User: The target is a DUF5082 domain-containing protein from Streptococcus.

Target sequence: MGKIVDNEIYAQNARNCQINGDQKKQEADNAGAKIERLNAAKKILEEQLVLLNGKIDGAEKFFNGSAGDWKGDLKNECKFHFERGIKNLSEMENNYQDTLKNINGELVKLKASQIDLLGAAQSFWDQAQSWWNSIQ

Starting binder: MEEELEKLKAELAEILEKLEETNPDVDPEYIEKLLKVVSNPSLSGPTSLERLQLIISIILDEFPDKITEATAIKLADLENRIGDIKKKKAAAA

Here is the predicted structure of the unmutated complex.
Amino acid sequence: MGKIVDNEIYAQNARNCQINGDQKKQEADNAGAKIERLNAAKKILEEQLVLLNGKIDGAEKFFNGSAGDWKGDLKNECKFHFERGIKNLSEMENNYQDTLKNINGELVKLKASQIDLLGAAQSFWDQAQSWWNSIQ
Amino acid sequence: MEEELEKLKAELAEILEKLEETNPDVDPEYIEKLLKVVSNPSLSGPTSLERLQLIISIILDEFPDKITEATAIKLADLENRIGDIKKKKAAAA
Repeated sequence: MGKIVDNEIYAQNARNCQINGDQKKQEADNAGAKIERLNAAKKILEEQLVLLNGKIDGAEKFFNGSAGDWKGDLKNECKFHFERGIKNLSEMENNYQDTLKNINGELVKLKASQIDLLGAAQSFWDQAQSWWNSIQ
Repeated sequence: MEEELEKLKAELAEILEKLEETNPDVDPEYIEKLLKVVSNPSLSGPTSLERLQLIISIILDEFPDKITEATAIKLADLENRIGDIKKKKAAAA
């Protein structure tokens, strides 16, 4: 009689541990989905940075090569507008670099959280198995 | 199989120890946290391979400037070996 009641308690404990483990696994999978989305955004942003840097470099080479022979007030006005344009492109590059830094920081946080959640899920699943093994 | 997992854990722990030793500006509590995961003797359940993969990706994403090219190649090798273990386990099921 006491052993039959104990086995029912052990079975209920095993089921509760399984539920808790499955909850932690779902949280880990949710973090994984966010990681996938951030990696995709990161890849796109990295590609845009390569293109942007290429445009800045090409514009600088063109201005220094082709426009370098211009003279007087026209050269100074052209140089002013060119330098302002380069400044605007450089600010855009800095914004992209800042966004990449933020994405990388969030990825590290999500991966660290996912490690902890997977560990918790495994601990609950191990406890559930221990309770099942206790049943006579 | 489990012997290969223990080899992977040892190699990754060595990389983390070296990272901590050679980079005093890296938070040692953070590296020790990752080492505790890798060195845990109960790291053998169904989530073990996924946790090791996450640690490898953290090293590559957070500390790319603090590892050598040789270490990065070794990390890529570890990732491939984990993939092979996952493939073997899937085929056995």

The structures and binding effects here all come from computer models, not measurements.

What's the effect on binding of changing the binder's lysine 33 to tyrosine and serine 48 to glycine?

Expert: Positive, by prediction, so this variant becomes the current lead. On the binder's second helix, Lys33 only grazes the target's Asp116. Tyr33 rests against that residue and hydrogen-bonds to it and to the backbone of Ala112. The binder's Thr47 also gains a hydrogen bond to the target's Leu118 backbone. Position 48 has no lasting contact either way, so tyrosine is the likelier contributor, though the paired changes leave that unproven.

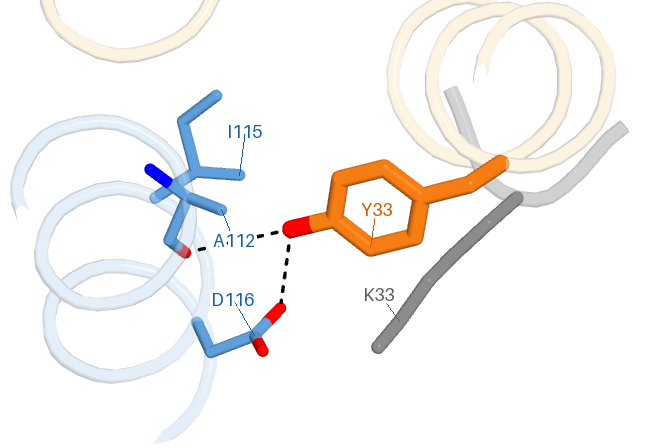
Lysine 33 to tyrosine near Ala112, Ile115 and Asp116, with the old side chain gray, the new one orange and target residues blue. Only one of the repeated predictions is pictured each time, with dashes for its possible hydrogen bonds; a bond that most other predictions lack is treated as absent in the text.

User: Should I prioritize threonine 47 to valine?

Expert: No, predicted binding falls sharply. Thr47, on the third helix, hydrogen-bonds to the target's Gln122 and Leu118 backbone. Valine is similar in shape but has a methyl in place of the hydroxyl. It touches the target's Lys25, Leu118 and Trp125 but makes neither bond, suggesting that nonpolar contact is a poor substitute here.

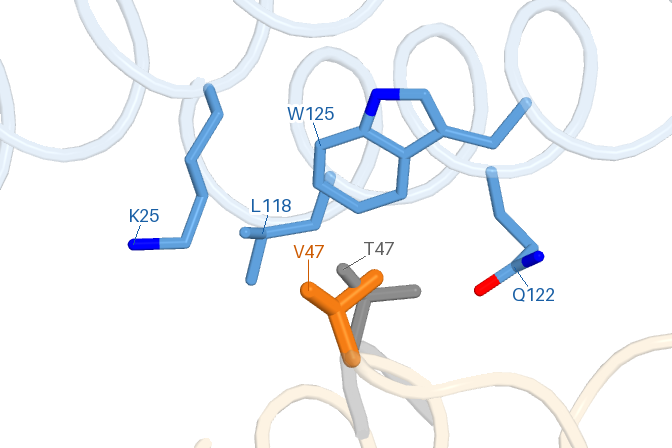
Threonine 47 to valine, with the target's Lys25, Leu118, Gln122 and Trp125.

User: Would ordering glutamate 17 to aspartate together with threonine 47 to valine give me a better binder?

Expert: No, a much worse one in the model. Position 17, on the first helix, makes no steady target contact with either side chain. Val47 again lacks threonine's hydrogen bonds, and the binder's Tyr30 loses the target's Val108. Valine alone is already costly, so it probably accounts for the drop.

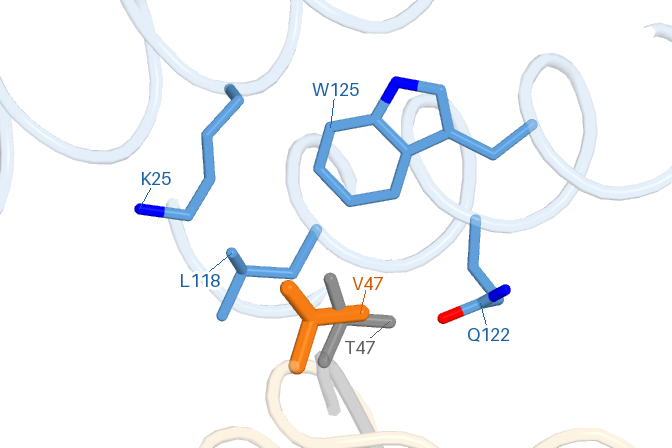
Threonine 47 to valine in the paired variant, beside the target's Lys25, Leu118, Gln122 and Trp125.

User: Is arginine 51 to tryptophan worth pursuing?

Expert: No, it is expected to bind far worse. Arg51, on the third helix, lies across the target's Ile115, Leu118 and Gly119. With tryptophan, the model finds no reliable placement for the binder. A flexible side chain may follow this surface in a way that a broad, rigid ring cannot.

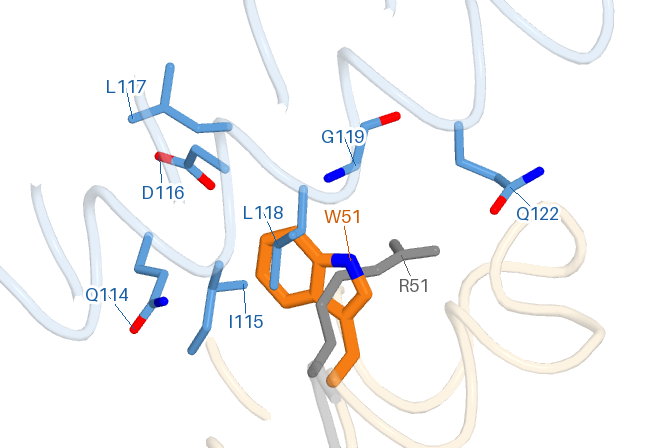
Arginine 51 to tryptophan, laid onto the earlier design's pose, near the target's Ile115, Leu118 and Gly119.

User: Is glutamate 62 to alanine predicted to improve on the current lead?

Expert: Yes, it is a predicted improvement and becomes the current lead, keeping Tyr33 and Gly48. Glu62 sits against the target's Val108, which alanine hardly reaches. Nearby, the binder's Ser57 gains packing against the target's Lys111, Ile58 reaches Ala112, and Asp61 adds a salt bridge to Lys42. Removing a charged group from beside a nonpolar residue may let this end of the third helix settle better.

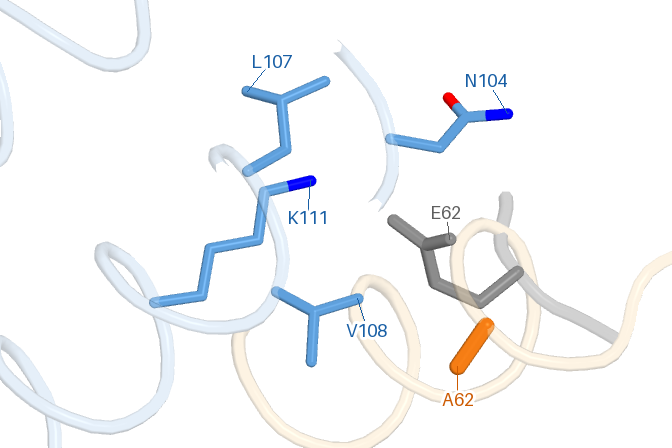
Glutamate 62 to alanine, with the target's Asn104, Leu107, Val108 and Lys111.

User: Compared with that lead, does lysine 18 to glutamate plus threonine 47 to valine improve binding?

Expert: No, predicted binding declines steeply. Position 18, on the first helix, has no regular target contact before or after. Val47 gives up the hydrogen bonds to the target's Leu118 and Gln122. The binder's Tyr33 and Ile58 also lose interactions with the target's Ala112, and Arg51 trades packing on Ile115 for a bond to its backbone. Valine is again the likely cause.

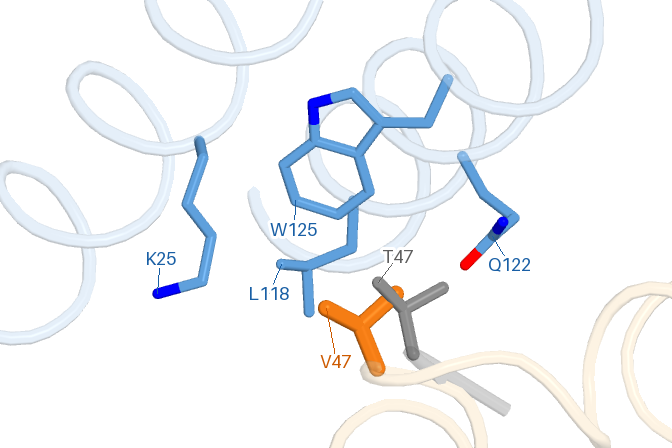
Threonine 47 to valine in this variant, near the target's Lys25, Leu118, Gln122 and Trp125.

User: What's the effect of leucine 54 to methionine?

Expert: Negative, in the prediction. Leu54, midway along the third helix, nestles among the target's Lys111, Gln114 and Ile115. Methionine keeps Lys111 and Ile115 but loses Gln114. Both side chains are hydrophobic, so leucine's branched shape seems to fill this spot better.

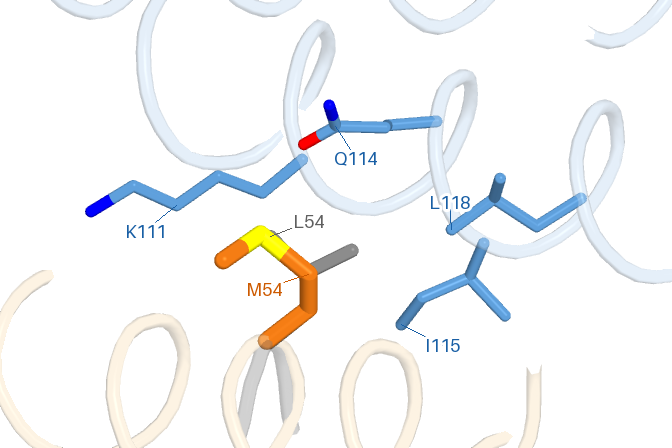
Leucine 54 to methionine, among the target's Lys111, Gln114, Ile115 and Leu118.

User: Should I prioritize glutamate 50 to alanine with leucine 54 to lysine?

Expert: No, computed binding falls a long way. In the current lead, Glu50 leans on the target's Leu118 and Leu54 on Lys111, Gln114 and Ile115. The variant has no dependable binding arrangement. Lys54 would bring a positive charge close to the target's Lys111, and Ala50 would cover less of Leu118, but their effects can't be separated.

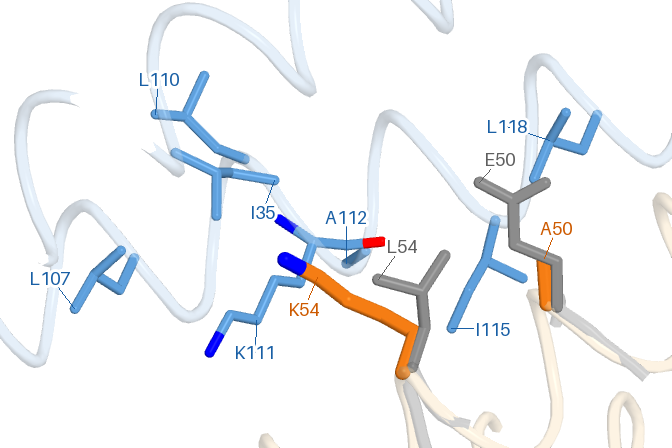
Leucine 54 to lysine and glutamate 50 to alanine, laid onto the earlier design's pose, near the target's Lys111, Ile115 and Leu118.

User: Would threonine 47 to valine alone give me a better binder now that Ala62 is in place?

Expert: No, a far worse one is predicted. Val47 keeps contact with the target's Leu118 but loses the hydrogen bonds to it and Gln122, and the binder's Tyr33 loses its bond to the target's Ala112. As in every Val47 variant, the binder's Arg51 gains a bond to the target's Ile115 backbone, which apparently can't make up for the missing hydroxyl.

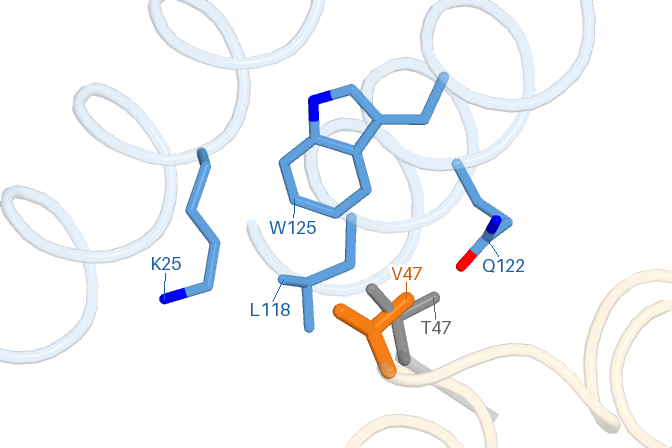
Threonine 47 to valine as a single change, with the target's Lys25, Leu118, Gln122 and Trp125.

User: Is proline 41 to glycine worth pursuing?

Expert: No, it binds worse in the model. Position 41 lies in the loop between the second and third helices, and neither residue holds a target contact. The binder's Ile58 loses the target's Ala112 while Thr47 gains a bond to Gln122, which doesn't clearly explain the decline. Glycine may loosen a loop that proline stiffens.

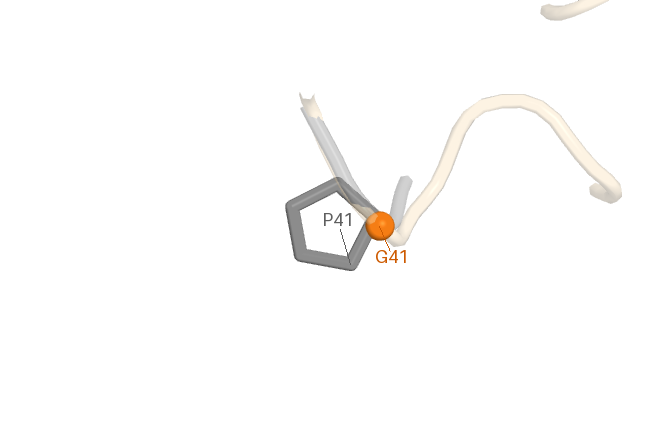
Proline 41 to glycine, with no target residue close enough to be drawn.

User: Is glycine 45 to asparagine an improvement on the current lead?

Expert: No, it is a predicted step backward. In the same loop, Gly45 just brushes the target's Gln122. Asn45 makes fuller contact, and the binder's Thr47 gains a bond there too. However, the binder's Tyr30 loses the target's Val108, Tyr33 its bond to Ala112, and Glu50 its contact with Leu118. Accommodating a side chain here may disturb the wider fit.

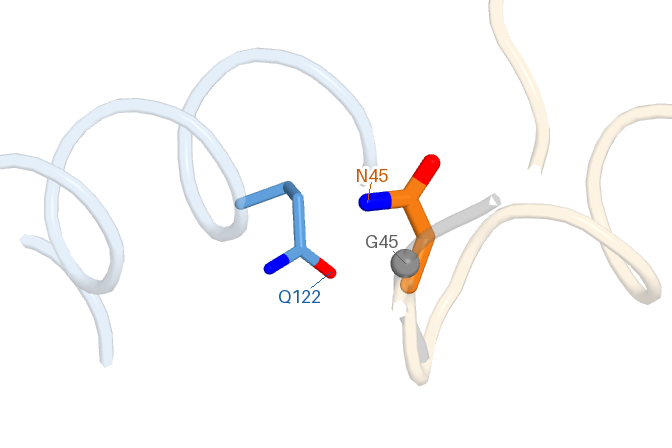
Glycine 45 to asparagine, next to the target's Gln122.

User: Does glutamate 50 to histidine improve binding over the current lead?

Expert: No, predicted binding is on a par, so Glu50 stays. Both side chains rest on the target's Leu118, which suggests that this contact doesn't depend on a negative charge.

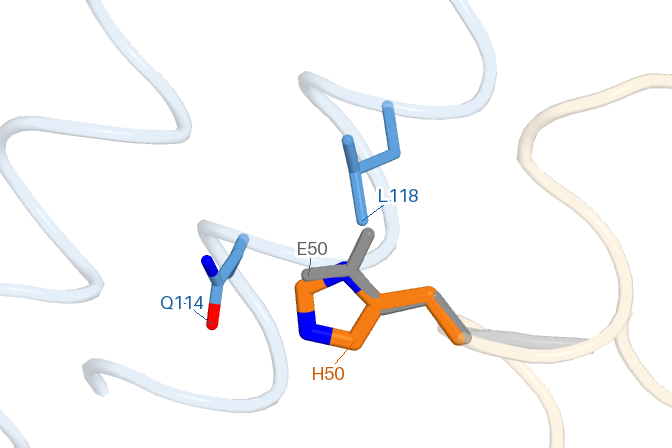
Glutamate 50 to histidine, beside the target's Gln114 and Leu118.

User: What's the effect of leucine 54 to aspartate with isoleucine 58 to lysine?

Expert: Strongly negative, by prediction. Leu54 and Ile58 form a hydrophobic strip on the third helix, covering the target's Lys111, Ala112, Gln114 and Ile115. With both charged, the model can't place the binder with any certainty. Burying charges means stripping away their water, a plausible cost here, though neither change is tested alone.

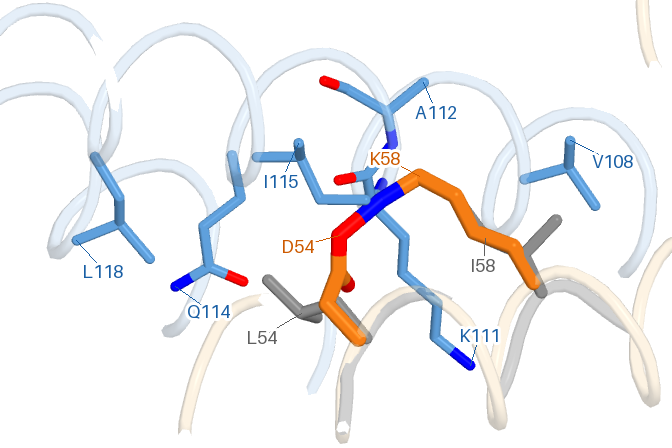
Isoleucine 58 to lysine and leucine 54 to aspartate, laid onto the earlier design's pose, near the target's Lys111, Ala112, Gln114 and Ile115.

User: Should I prioritize tyrosine 30 to histidine with isoleucine 55 to histidine?

Expert: No, expected binding drops heavily. Tyr30, on the second helix, touches the target's Val108, while His30 has no stable contact. On the third helix, His55 meets the target's Ile115 more fully than Ile55 does, but the binder's Tyr33 loses its hydrogen bonds to the target's Ala112 and Asp116. The second helix seems to lose its grip, and either change could be responsible.

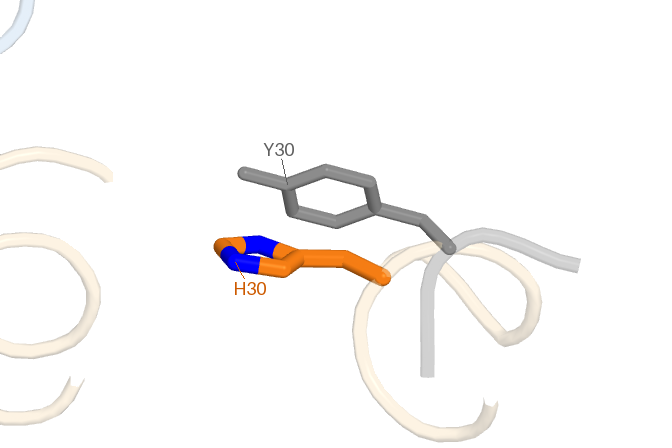
Tyrosine 30 to histidine, with the old binder laid onto the new pose and no target residue near enough to be drawn.

User: Would ordering serine 42 to aspartate give me a better binder?

Expert: No, an equivalent one in the prediction, so Ser42 stays. This loop serine only skims the target's Gln122. Asp42 forms a backbone hydrogen bond with it, and the binder's Thr47 and Arg51 gain bonds to it too. The contacts don't explain why these bring no benefit.

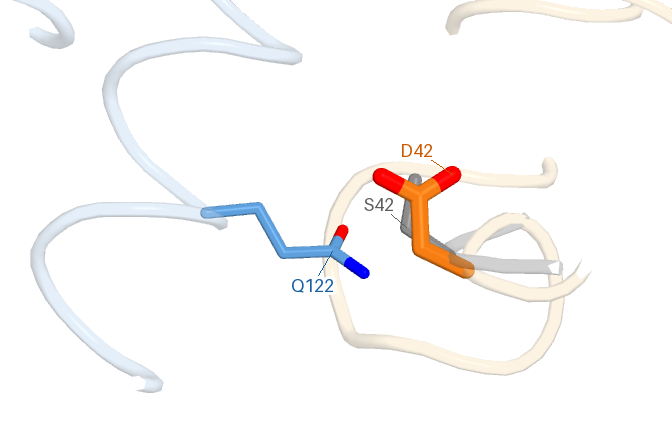
Serine 42 to aspartate, near the target's Gln122.

User: Is tyrosine 33 to valine worth pursuing?

Expert: No, it is modelled to bind much worse. Tyr33 packs against and hydrogen-bonds to the target's Ala112 and Asp116, whereas the short Val33 scarcely reaches Lys109 and Ala112. The binder shifts, with its Glu29 forming a salt bridge to the target's Lys109 while Pro46 and Thr47 lose packing against Gln122 and Leu118. Tyrosine's reach and hydroxyl appear to hold the binder in position.

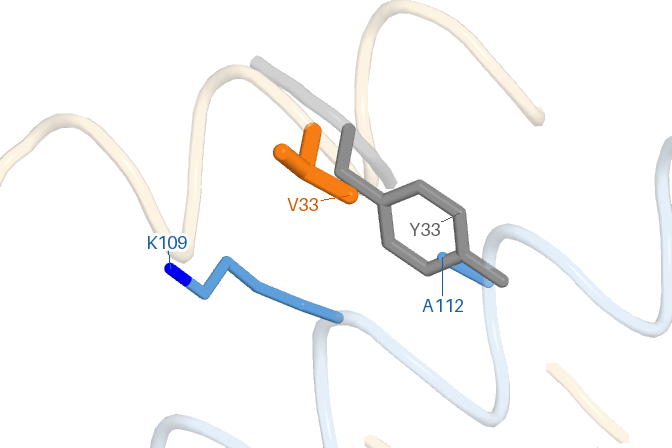
Tyrosine 33 to valine, with the old binder laid onto the new pose, near the target's Lys109 and Ala112.

User: Which design is best overall?

Expert: The one with lysine 33 to tyrosine, serine 48 to glycine and glutamate 62 to alanine. It is predicted to bind far better than the starting design, and its interface is modelled with confidence.

Final sequence: MEEELEKLKAELAEILEKLEETNPDVDPEYIEYLLKVVSNPSLSGPTGLERLQLIISIILDAFPDKITEATAIKLADLENRIGDIKKKKAAAA

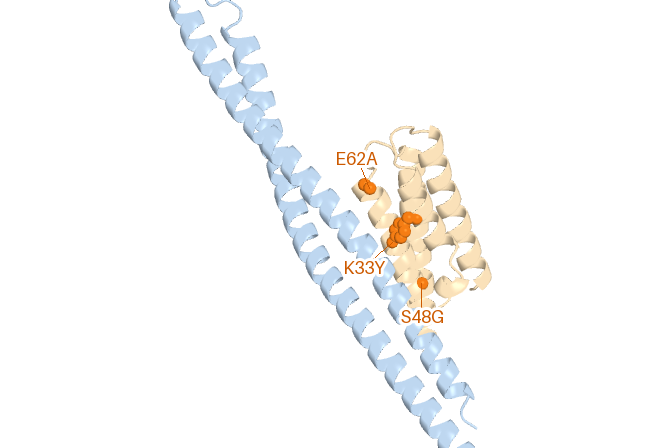
The whole final complex, with the target pale blue, the binder pale orange and the side chains that differ from the start as orange spheres.

User: What does this target want from a binder?

Expert: The predictions favor close packing along the target's helical surface from Leu107 to Gln122, secured by well-placed polar groups. On the binder, they favor tyrosine at 33, bonding to the target's Ala112 and Asp116, and threonine at 47, bonding to Leu118 and Gln122. Arg51 and the branched Leu54 cover the area around the target's Ile115, with support from Tyr30, Val37 and Ile58. The binder's Ser57 and Asp61 provide polar partners for the target's Lys111, and Asp61 also pairs with Lys42.

Small, uncharged alanine is preferred to glutamate at binder position 62, and the loop does best keeping Pro41 and Gly45. Position 50 tolerates histidine and position 42 aspartate. The predictions argue against valine at 33 or 47, tryptophan at 51, methionine at 54, histidines at 30 and 55 together, and the charged combinations tried at 54 and 58.